The target is a DUF559 domain-containing protein from Pseudomonadota: MTKEPTDFARQLRQRETHAEKLLWKRLRGGRLDGLKFRRQHPVGRYFADFACESARLIVELDGGVHDQDDTHLNDHVRQQEIEALGWFVLRFRNEQVTVALDTVLDAIRVQAQMAVTVSSHPPVG

The starting antibody Fv, with its heavy chain (HC) and light chain (LC) each numbered sequentially, is: VH: EVQLVESGGGLVQPKGSLKLSCAASGFTFSDNAMNWVRQAPGKGLEWVARIRSKKHNYVTYYADSVKDRFTISRDDSQSMLYLQMNNLKTEDTAMYYCVRNYFDYWGQGTSVTVSS VL: DIQMTQSPASLSASVGETVTITCRASGNIFKVVAWFQQKQGKSPQLLVYNAKRLVDGVPSRFSGSGSGTQYSLKINSLQPEDFGSYYCQHLLMLPWTFGGGTKLEIK

In silico complex, binder last:
Amino acid sequence: MTKEPTDFARQLRQRETHAEKLLWKRLRGGRLDGLKFRRQHPVGRYFADFACESARLIVELDGGVHDQDDTHLNDHVRQQEIEALGWFVLRFRNEQVTVALDTVLDAIRVQAQMAVTVSSHPPVG
Amino acid sequence: EVQLVESGGGLVQPKGSLKLSCAASGFTFSDNAMNWVRQAPGKGLEWVARIRSKKHNYVTYYADSVKDRFTISRDDSQSMLYLQMNNLKTEDTAMYYCVRNYFDYWGQGTSVTVSS
Amino acid sequence: DIQMTQSPASLSASVGETVTITCRASGNIFKVVAWFQQKQGKSPQLLVYNAKRLVDGVPSRFSGSGSGTQYSLKINSLQPEDFGSYYCQHLLMLPWTFGGGTKLEIK
């Protein structure tokens, strides 16, 4: 049984798991301005890394090598299907989370809060 | 219907002071951060100041161009937003807009002219 | 501080045409971008937030796109009521700076 593709995938997943843990530590329990995030949220046939239902916002983390492979096509299709279900996707590289976590959190916070704020107002004529 | 109505603009000499007001209605004012944005005649938009809601401890933020001269404040019991402008300069001449939270509703503005 | 460079500064177009206005951020703003319309003599109105989400009631001929440092507002099949000025704004971190604006005029 060959383990080369599995070993590479494990290395990428280990890096993704670390960035996911760093981000979750800051999102859990409403720690980001009271926004409620869930991990591994089911959306259609996929599981989103993080989801805030009230904002219809999904946050996805990607590894750098994974973003440069044929999986770009699969990620594009996945994102289109998720967006067709009414979600908006904000995507970060794992390196961005580990190097600039506060900036990533600012982007998530503002995007989620804008979505919640604007969507709670029906347009007036 | 959400409404934001600014007042208190006018003509003022340099180094003078002016206090702008904004009356808010049609939404829960105390739940929303508020901003002032200005537009000089024939020019673009400039964010001036922001004040967060009570649950975020009324934290305030200012553009560098107005820091230490302008003070944003609010009165949640009357649904009022204020901008105290001190030591005014000719470059502060602009239409001043009261703007809700993440810029989803704008008032009609009040005009401030700083001129000798 | 992040600066927004908006282009073009002015644009002439006819009813029925499609136009695109662009904004470039001096650093990655992670799609935290809003677009505003200001008709002459009026205050600005929010059209698009988070790069591509339309405010309810905004016609579907408006669309936003972009990522990283490059963002666009596209207006398909221009209508007479679309003429005016357009501004982008980033909302990542304060100060929340605006682009210089684009004046869209009738040809």

Every structure here, like every gain, loss or tie, comes from computation rather than measurement.

What happens with LC L91→F/L92→S in CDR-L3, where L91 rests against target M114 and L92 against target D106 and A107? Predicted affinity is far lower, and the starting design remains the incumbent. The candidate has no reliable binding orientation, so its contacts cannot be read. The phenyl ring may crowd the target helix, or serine may cover too little of it.

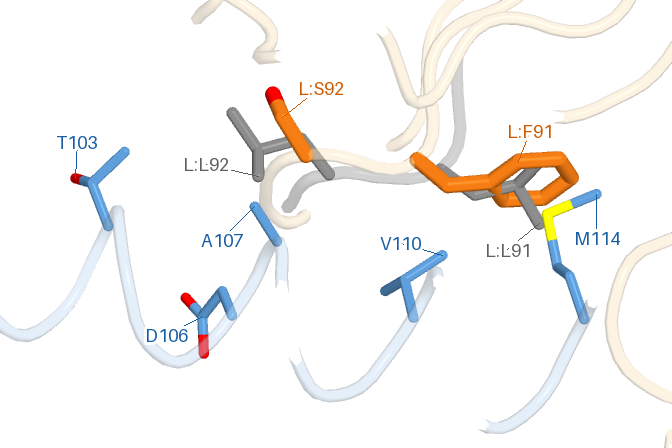
LC L91→F/L92→S is shown with target T103, D106, A107, V110 and M114, with old side chains in gray, new ones in orange and target residues in blue. Dashes in these pictures mark polar contacts in a single prediction; the description keeps to bonds found in a majority of the models.

How does HC D104→G with LC V32→T/L91→M fare? HC D104 lies against target V118, LC V32 against target A107 and V110, and LC L91 against target M114. The candidate scores level with the incumbent and is not kept. LC T32 and M91 preserve their predecessors' contacts, probably because threonine has valine's shape and methionine is flexible and nonpolar. HC G104 only grazes target V118, while HC R100 gains a hydrogen bond to the target T117 backbone.

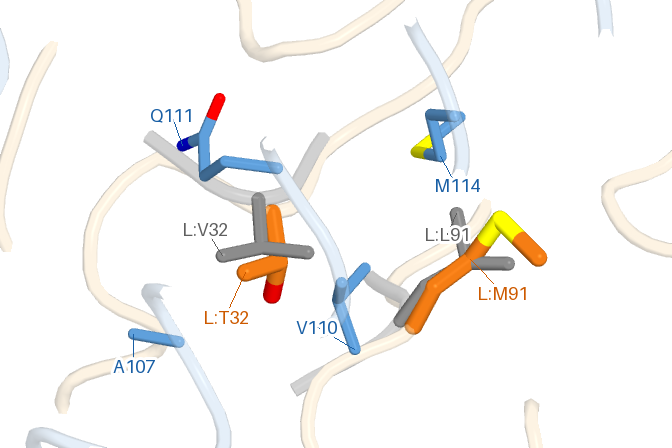
LC V32→T/L91→M is shown beside target A107, V110, Q111 and M114.

What about HC R52→Y/Y105→K with LC L91→I? HC R52 forms a salt bridge with target D33 but sits near the like charge of target R109. HC Y105 has no stable contact, and LC L91 meets target M114. The set is predicted to impair binding severely and is dropped. Its placement on the target is uncertain. Tyrosine cannot form the salt bridge, and isoleucine branches closer to the backbone than leucine, but any of the changes could be responsible.

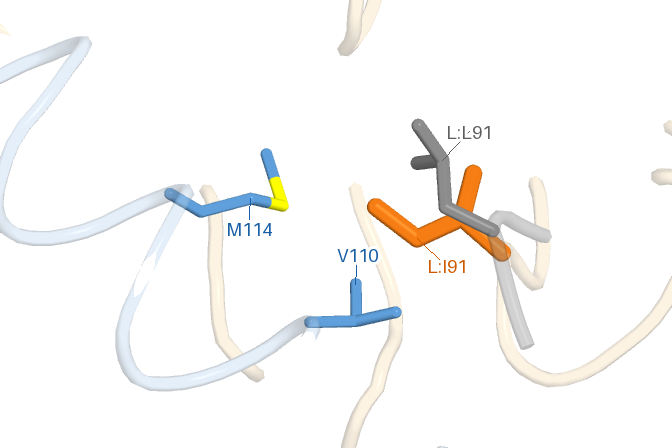
LC L91→I is shown with target V110 and M114.

LC N50 in CDR-L2 touches target Q111 and hydrogen-bonds to its backbone, so what follows from LC N50→R, together with HC Y105→D at a position without lasting contact? The candidate scores far below the incumbent, which stays. LC R50 touches target F88, Q111, M114 and A115 and still hydrogen-bonds to Q111. However, LC R53 loses its bonds to the target A55 and R56 backbone, and LC Y49 leaves target A115. The long arginine may displace its neighbors, though HC D105, still out of contact, could also matter.

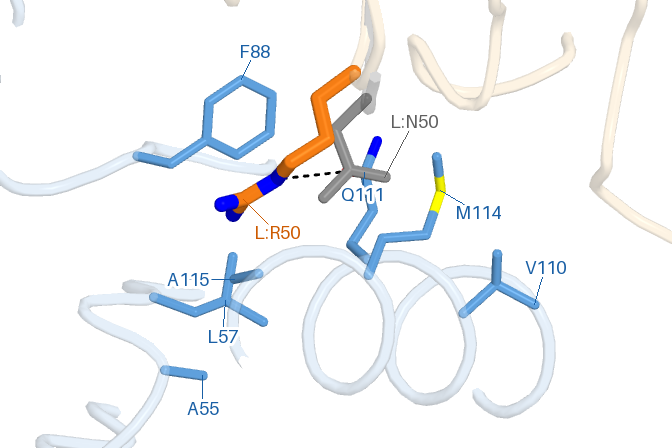
LC N50→R is shown among target A55, L57, F88, V110, Q111, M114 and A115.

What does LC K31→G/K52→R do, given that K31 just brushes target Q79, V89 and Q111, while K52 forms a salt bridge with target E83 and leans on target F88? Predicted affinity is higher, and this candidate becomes the incumbent. LC R52 keeps both interactions, and LC G31 only skims target Q111. Arginine's flat, charged end may suit an acid beside an aromatic ring, and glycine removes a long side chain that makes little contact. Their contributions cannot be separated.

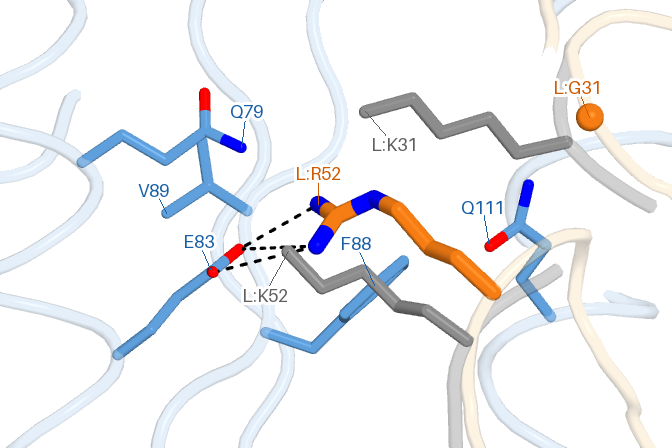
LC K31→G/K52→R is shown with target Q79, E83, F88, V89 and Q111.

Where does HC R100→S with LC N28→S/G31→R lead? HC R100 now lies against target H121 and hydrogen-bonds to it, while LC N28 and G31 lightly touch target Q96 and Q111, respectively. The combination is computed to be highly unfavorable and is discarded. No dependable complex emerges. Serine is probably too short to reach target H121, and arginine returns bulk to LC position 31.

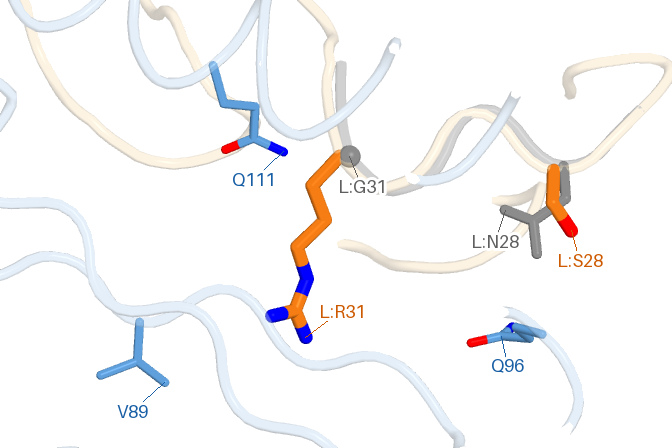
LC N28→S/G31→R is laid onto the earlier design's pose, with target V89, Q96 and Q111.

What comes of HC Y105→N with LC G31→Q/R53→Y? In the incumbent, HC Y105 contacts target V124, LC G31 grazes target Q111, and LC R53 rests on target F88. These changes are predicted to weaken binding greatly and are not kept. LC Y53 stays on target F88 and hydrogen-bonds to target E83 and the V89 backbone, but HC N105 and LC Q31 make no stable contact. The antibody shifts, parting LC F30, R52 and L92 from target A107, F88 and D106, respectively. The new bonds seem to come at the expense of the wider fit.

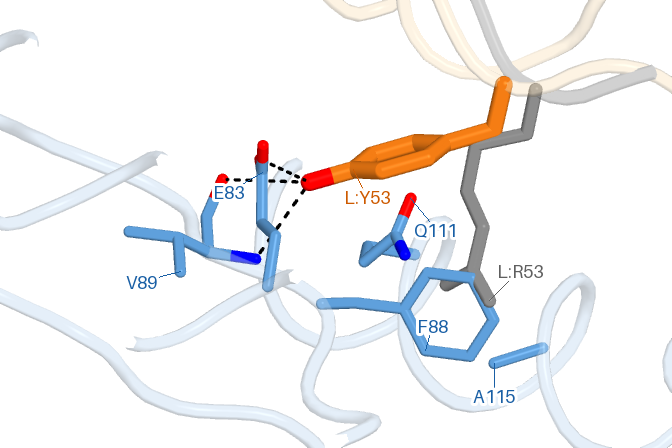
LC R53→Y is shown with target E83, F88, V89, Q111 and A115.

How about HC H56→T/R100→Q, where H56 in CDR-H2 brushes target D33 and R100 in CDR-H3 hydrogen-bonds to target H121? Predicted affinity is much lower, so the incumbent stands. HC T56 makes no lasting contact, and HC Q100 only skims target H121. Both candidates that shorten HC R100 fare badly, suggesting that its reach matters, although neither changes it alone.

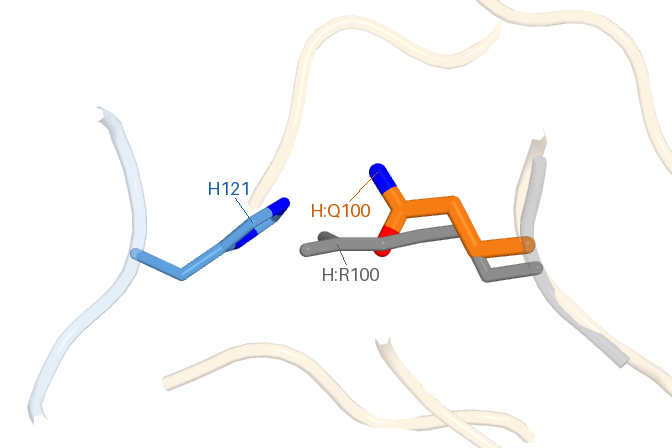
HC R100→Q is shown next to target H121.

HC D104 lightly touches target T117, V118 and H121, and LC G31 does the same with target Q111, so what is the effect of HC D104→L with LC G31→S? The pair scores below the incumbent and is set aside. HC L104 settles against target V118, and the LC S31 backbone hydrogen-bonds to target Q111. These apparently useful contacts do not explain the loss.

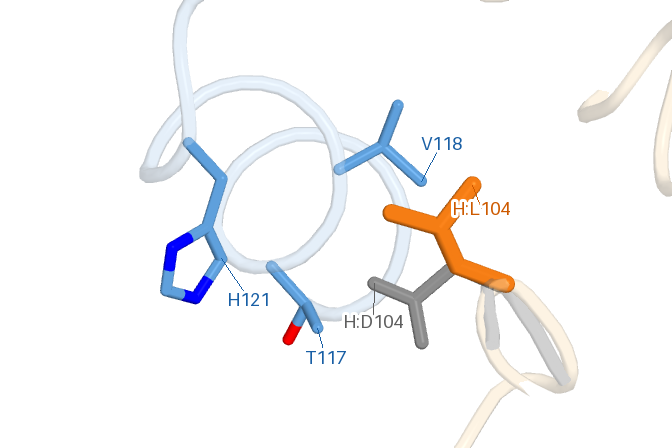
HC D104→L is shown with target T117, V118 and H121.

What results from HC A33→E with LC M93→G, when the alanine has no regular contact and the methionine only grazes target T103? The pair is predicted to improve binding, and both changes are carried forward. The LC G93 backbone hydrogen-bonds to target D106, and HC N101 gains contact with target T117. Glycine may let CDR-L3 turn its backbone toward the target's acid. HC E33 has no stable contact, leaving its role unclear.

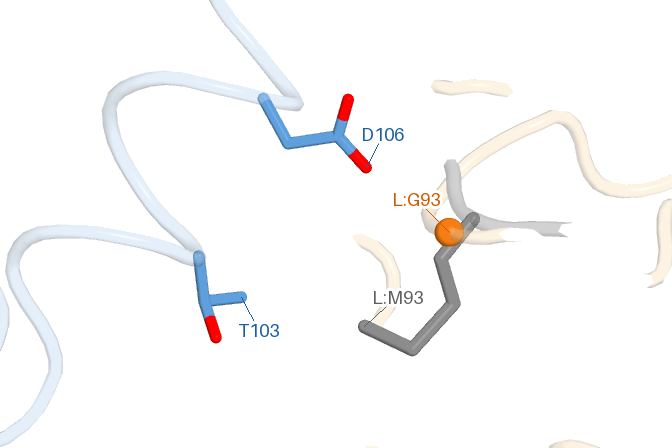
LC M93→G is shown beside target T103 and D106.

What of HC D104→V/Y105→L with LC R53→Q? HC D104 now touches target T117 and hydrogen-bonds to target H121, HC Y105 also meets H121, and LC R53 lies on target F88. Predicted affinity is essentially unchanged, and the incumbent is retained. HC V104 covers target T117 and V118, LC Q53 stays on target F88, and LC Y49 and L91 gain contact with target A115 and M114, respectively. Both changed HC positions lose target H121, and HC H56 leaves target D33, so gains and losses may cancel.

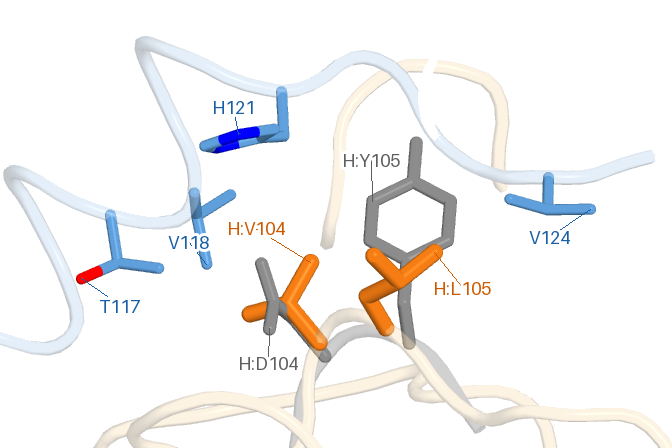
HC D104→V/Y105→L is shown with target T117, V118, H121 and V124.

How does LC G31→K/L91→F/L92→H turn out? LC G31 skims target Q111, LC L91 grazes target V110 and M114, and LC L92 lies along target T103, D106 and A107. The candidate scores far below the incumbent and is dropped. As with the earlier change to LC positions 91 and 92, its binding mode is unresolved. The starting design accommodates LC K31, so suspicion falls more on the rings replacing the leucines.

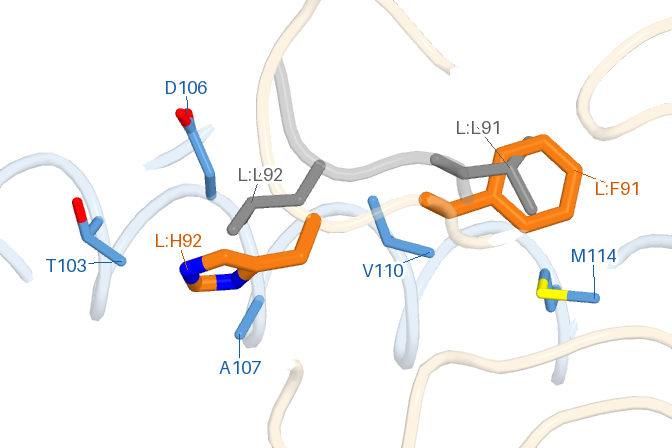
LC L91→F/L92→H is shown with target T103, D106, A107, V110 and M114.

What happens with HC S53→D/Y102→W and LC L94→P, when only HC Y102 has steady contacts, with target V110, Q113 and M114? The set is predicted to strengthen binding and becomes the incumbent. HC W102 meets the same residues, perhaps covering this largely nonpolar patch more fully. HC D53 and LC P94 remain out of contact but could reshape their loops. At target D33, HC K55 takes over the salt bridge from HC R52, and HC H56 adds a hydrogen bond. No single change can be credited.

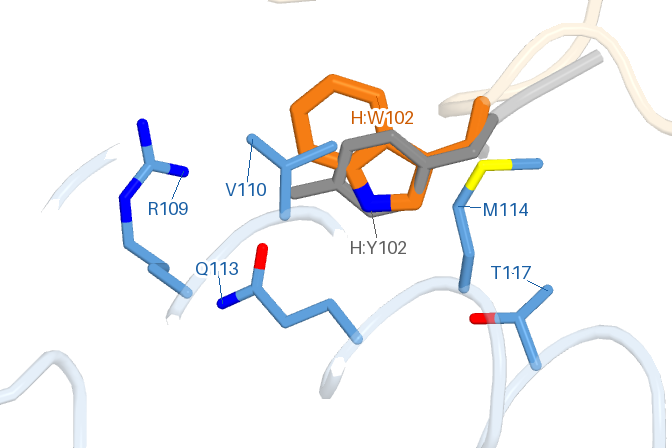
HC Y102→W is shown with target R109, V110, Q113, M114 and T117.

What does LC Y49→L/D56→I bring, where framework residue Y49 covers target M114 and V118, and D56 in CDR-L2 touches target P123? It is computed to be strongly unfavorable, and the incumbent holds. LC L49 retains the same partners, LC I56 meets target S120 instead of P123, and HC K55 loses its salt bridge to target D33. Leucine may cover the helix less well than a broad ring, but the contacts only partly explain so large a drop.

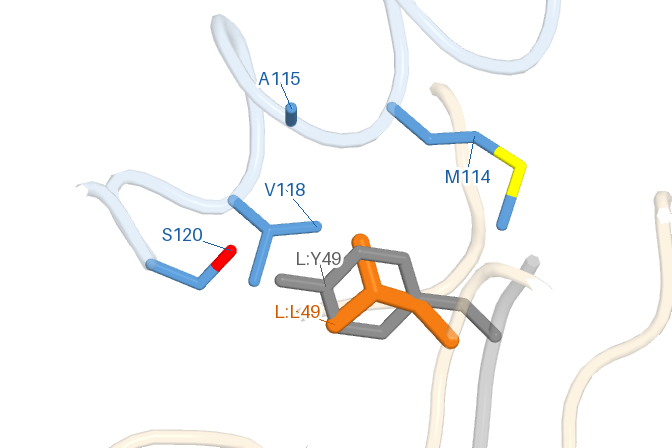
LC Y49→L is shown with target M114, A115, V118 and S120.

The best design overall carries HC A33→E/S53→D/Y102→W and LC K31→G/K52→R/M93→G/L94→P. Its interface is modelled with confidence, and its predicted affinity is far higher than that of the starting design: VH: EVQLVESGGGLVQPKGSLKLSCAASGFTFSDNEMNWVRQAPGKGLEWVARIRDKKHNYVTYYADSVKDRFTISRDDSQSMLYLQMNNLKTEDTAMYYCVRNWFDYWGQGTSVTVSS VL: DIQMTQSPASLSASVGETVTITCRASGNIFGVVAWFQQKQGKSPQLLVYNARRLVDGVPSRFSGSGSGTQYSLKINSLQPEDFGSYYCQHLLGPPWTFGGGTKLEIK

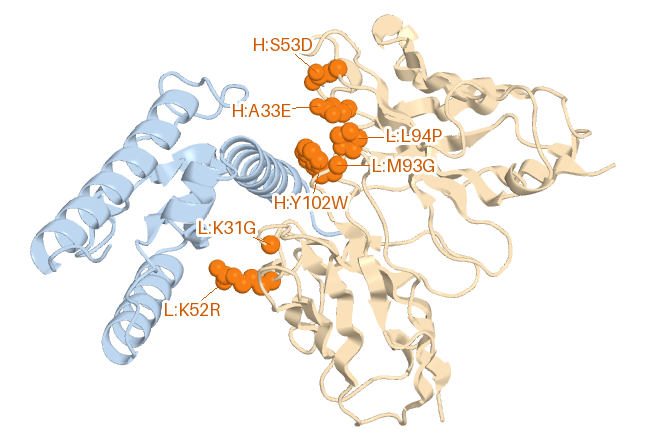
The whole final complex is shown with the target in pale blue, the binder in pale orange and side chains that differ from the start as orange spheres.

The predictions favor aromatic and aliphatic cover along the target helix from T103 to V118. That means tryptophan at HC 102 against target V110, Q113 and M114, phenylalanine at LC 30 against target F92, Q96 and the start of the helix, and tyrosine at LC 49 over target M114 and V118. Valine or threonine fits at LC 32, leucine or methionine at LC 91, and leucine at LC 92.

Around that core, they favor LC N50 at target Q111, LC R52 at target E83 and F88, HC K55 and H56 at target D33, and HC R100 at target H121. Glycine appears to suit LC 31 and 93, and HC 104 shows no clear benefit from a hydrophobic side chain.

Because changes come in groups, the warnings are inferences. The predictions disfavor candidates that put rings at LC 91 or 92, enlarge LC N50, remove the LC Y49 ring, shorten HC R100, restore a side chain at LC 31, or replace HC Y105 with a charged or small polar residue. They tend to favor changes that preserve the existing fit over those that add contacts while unseating others.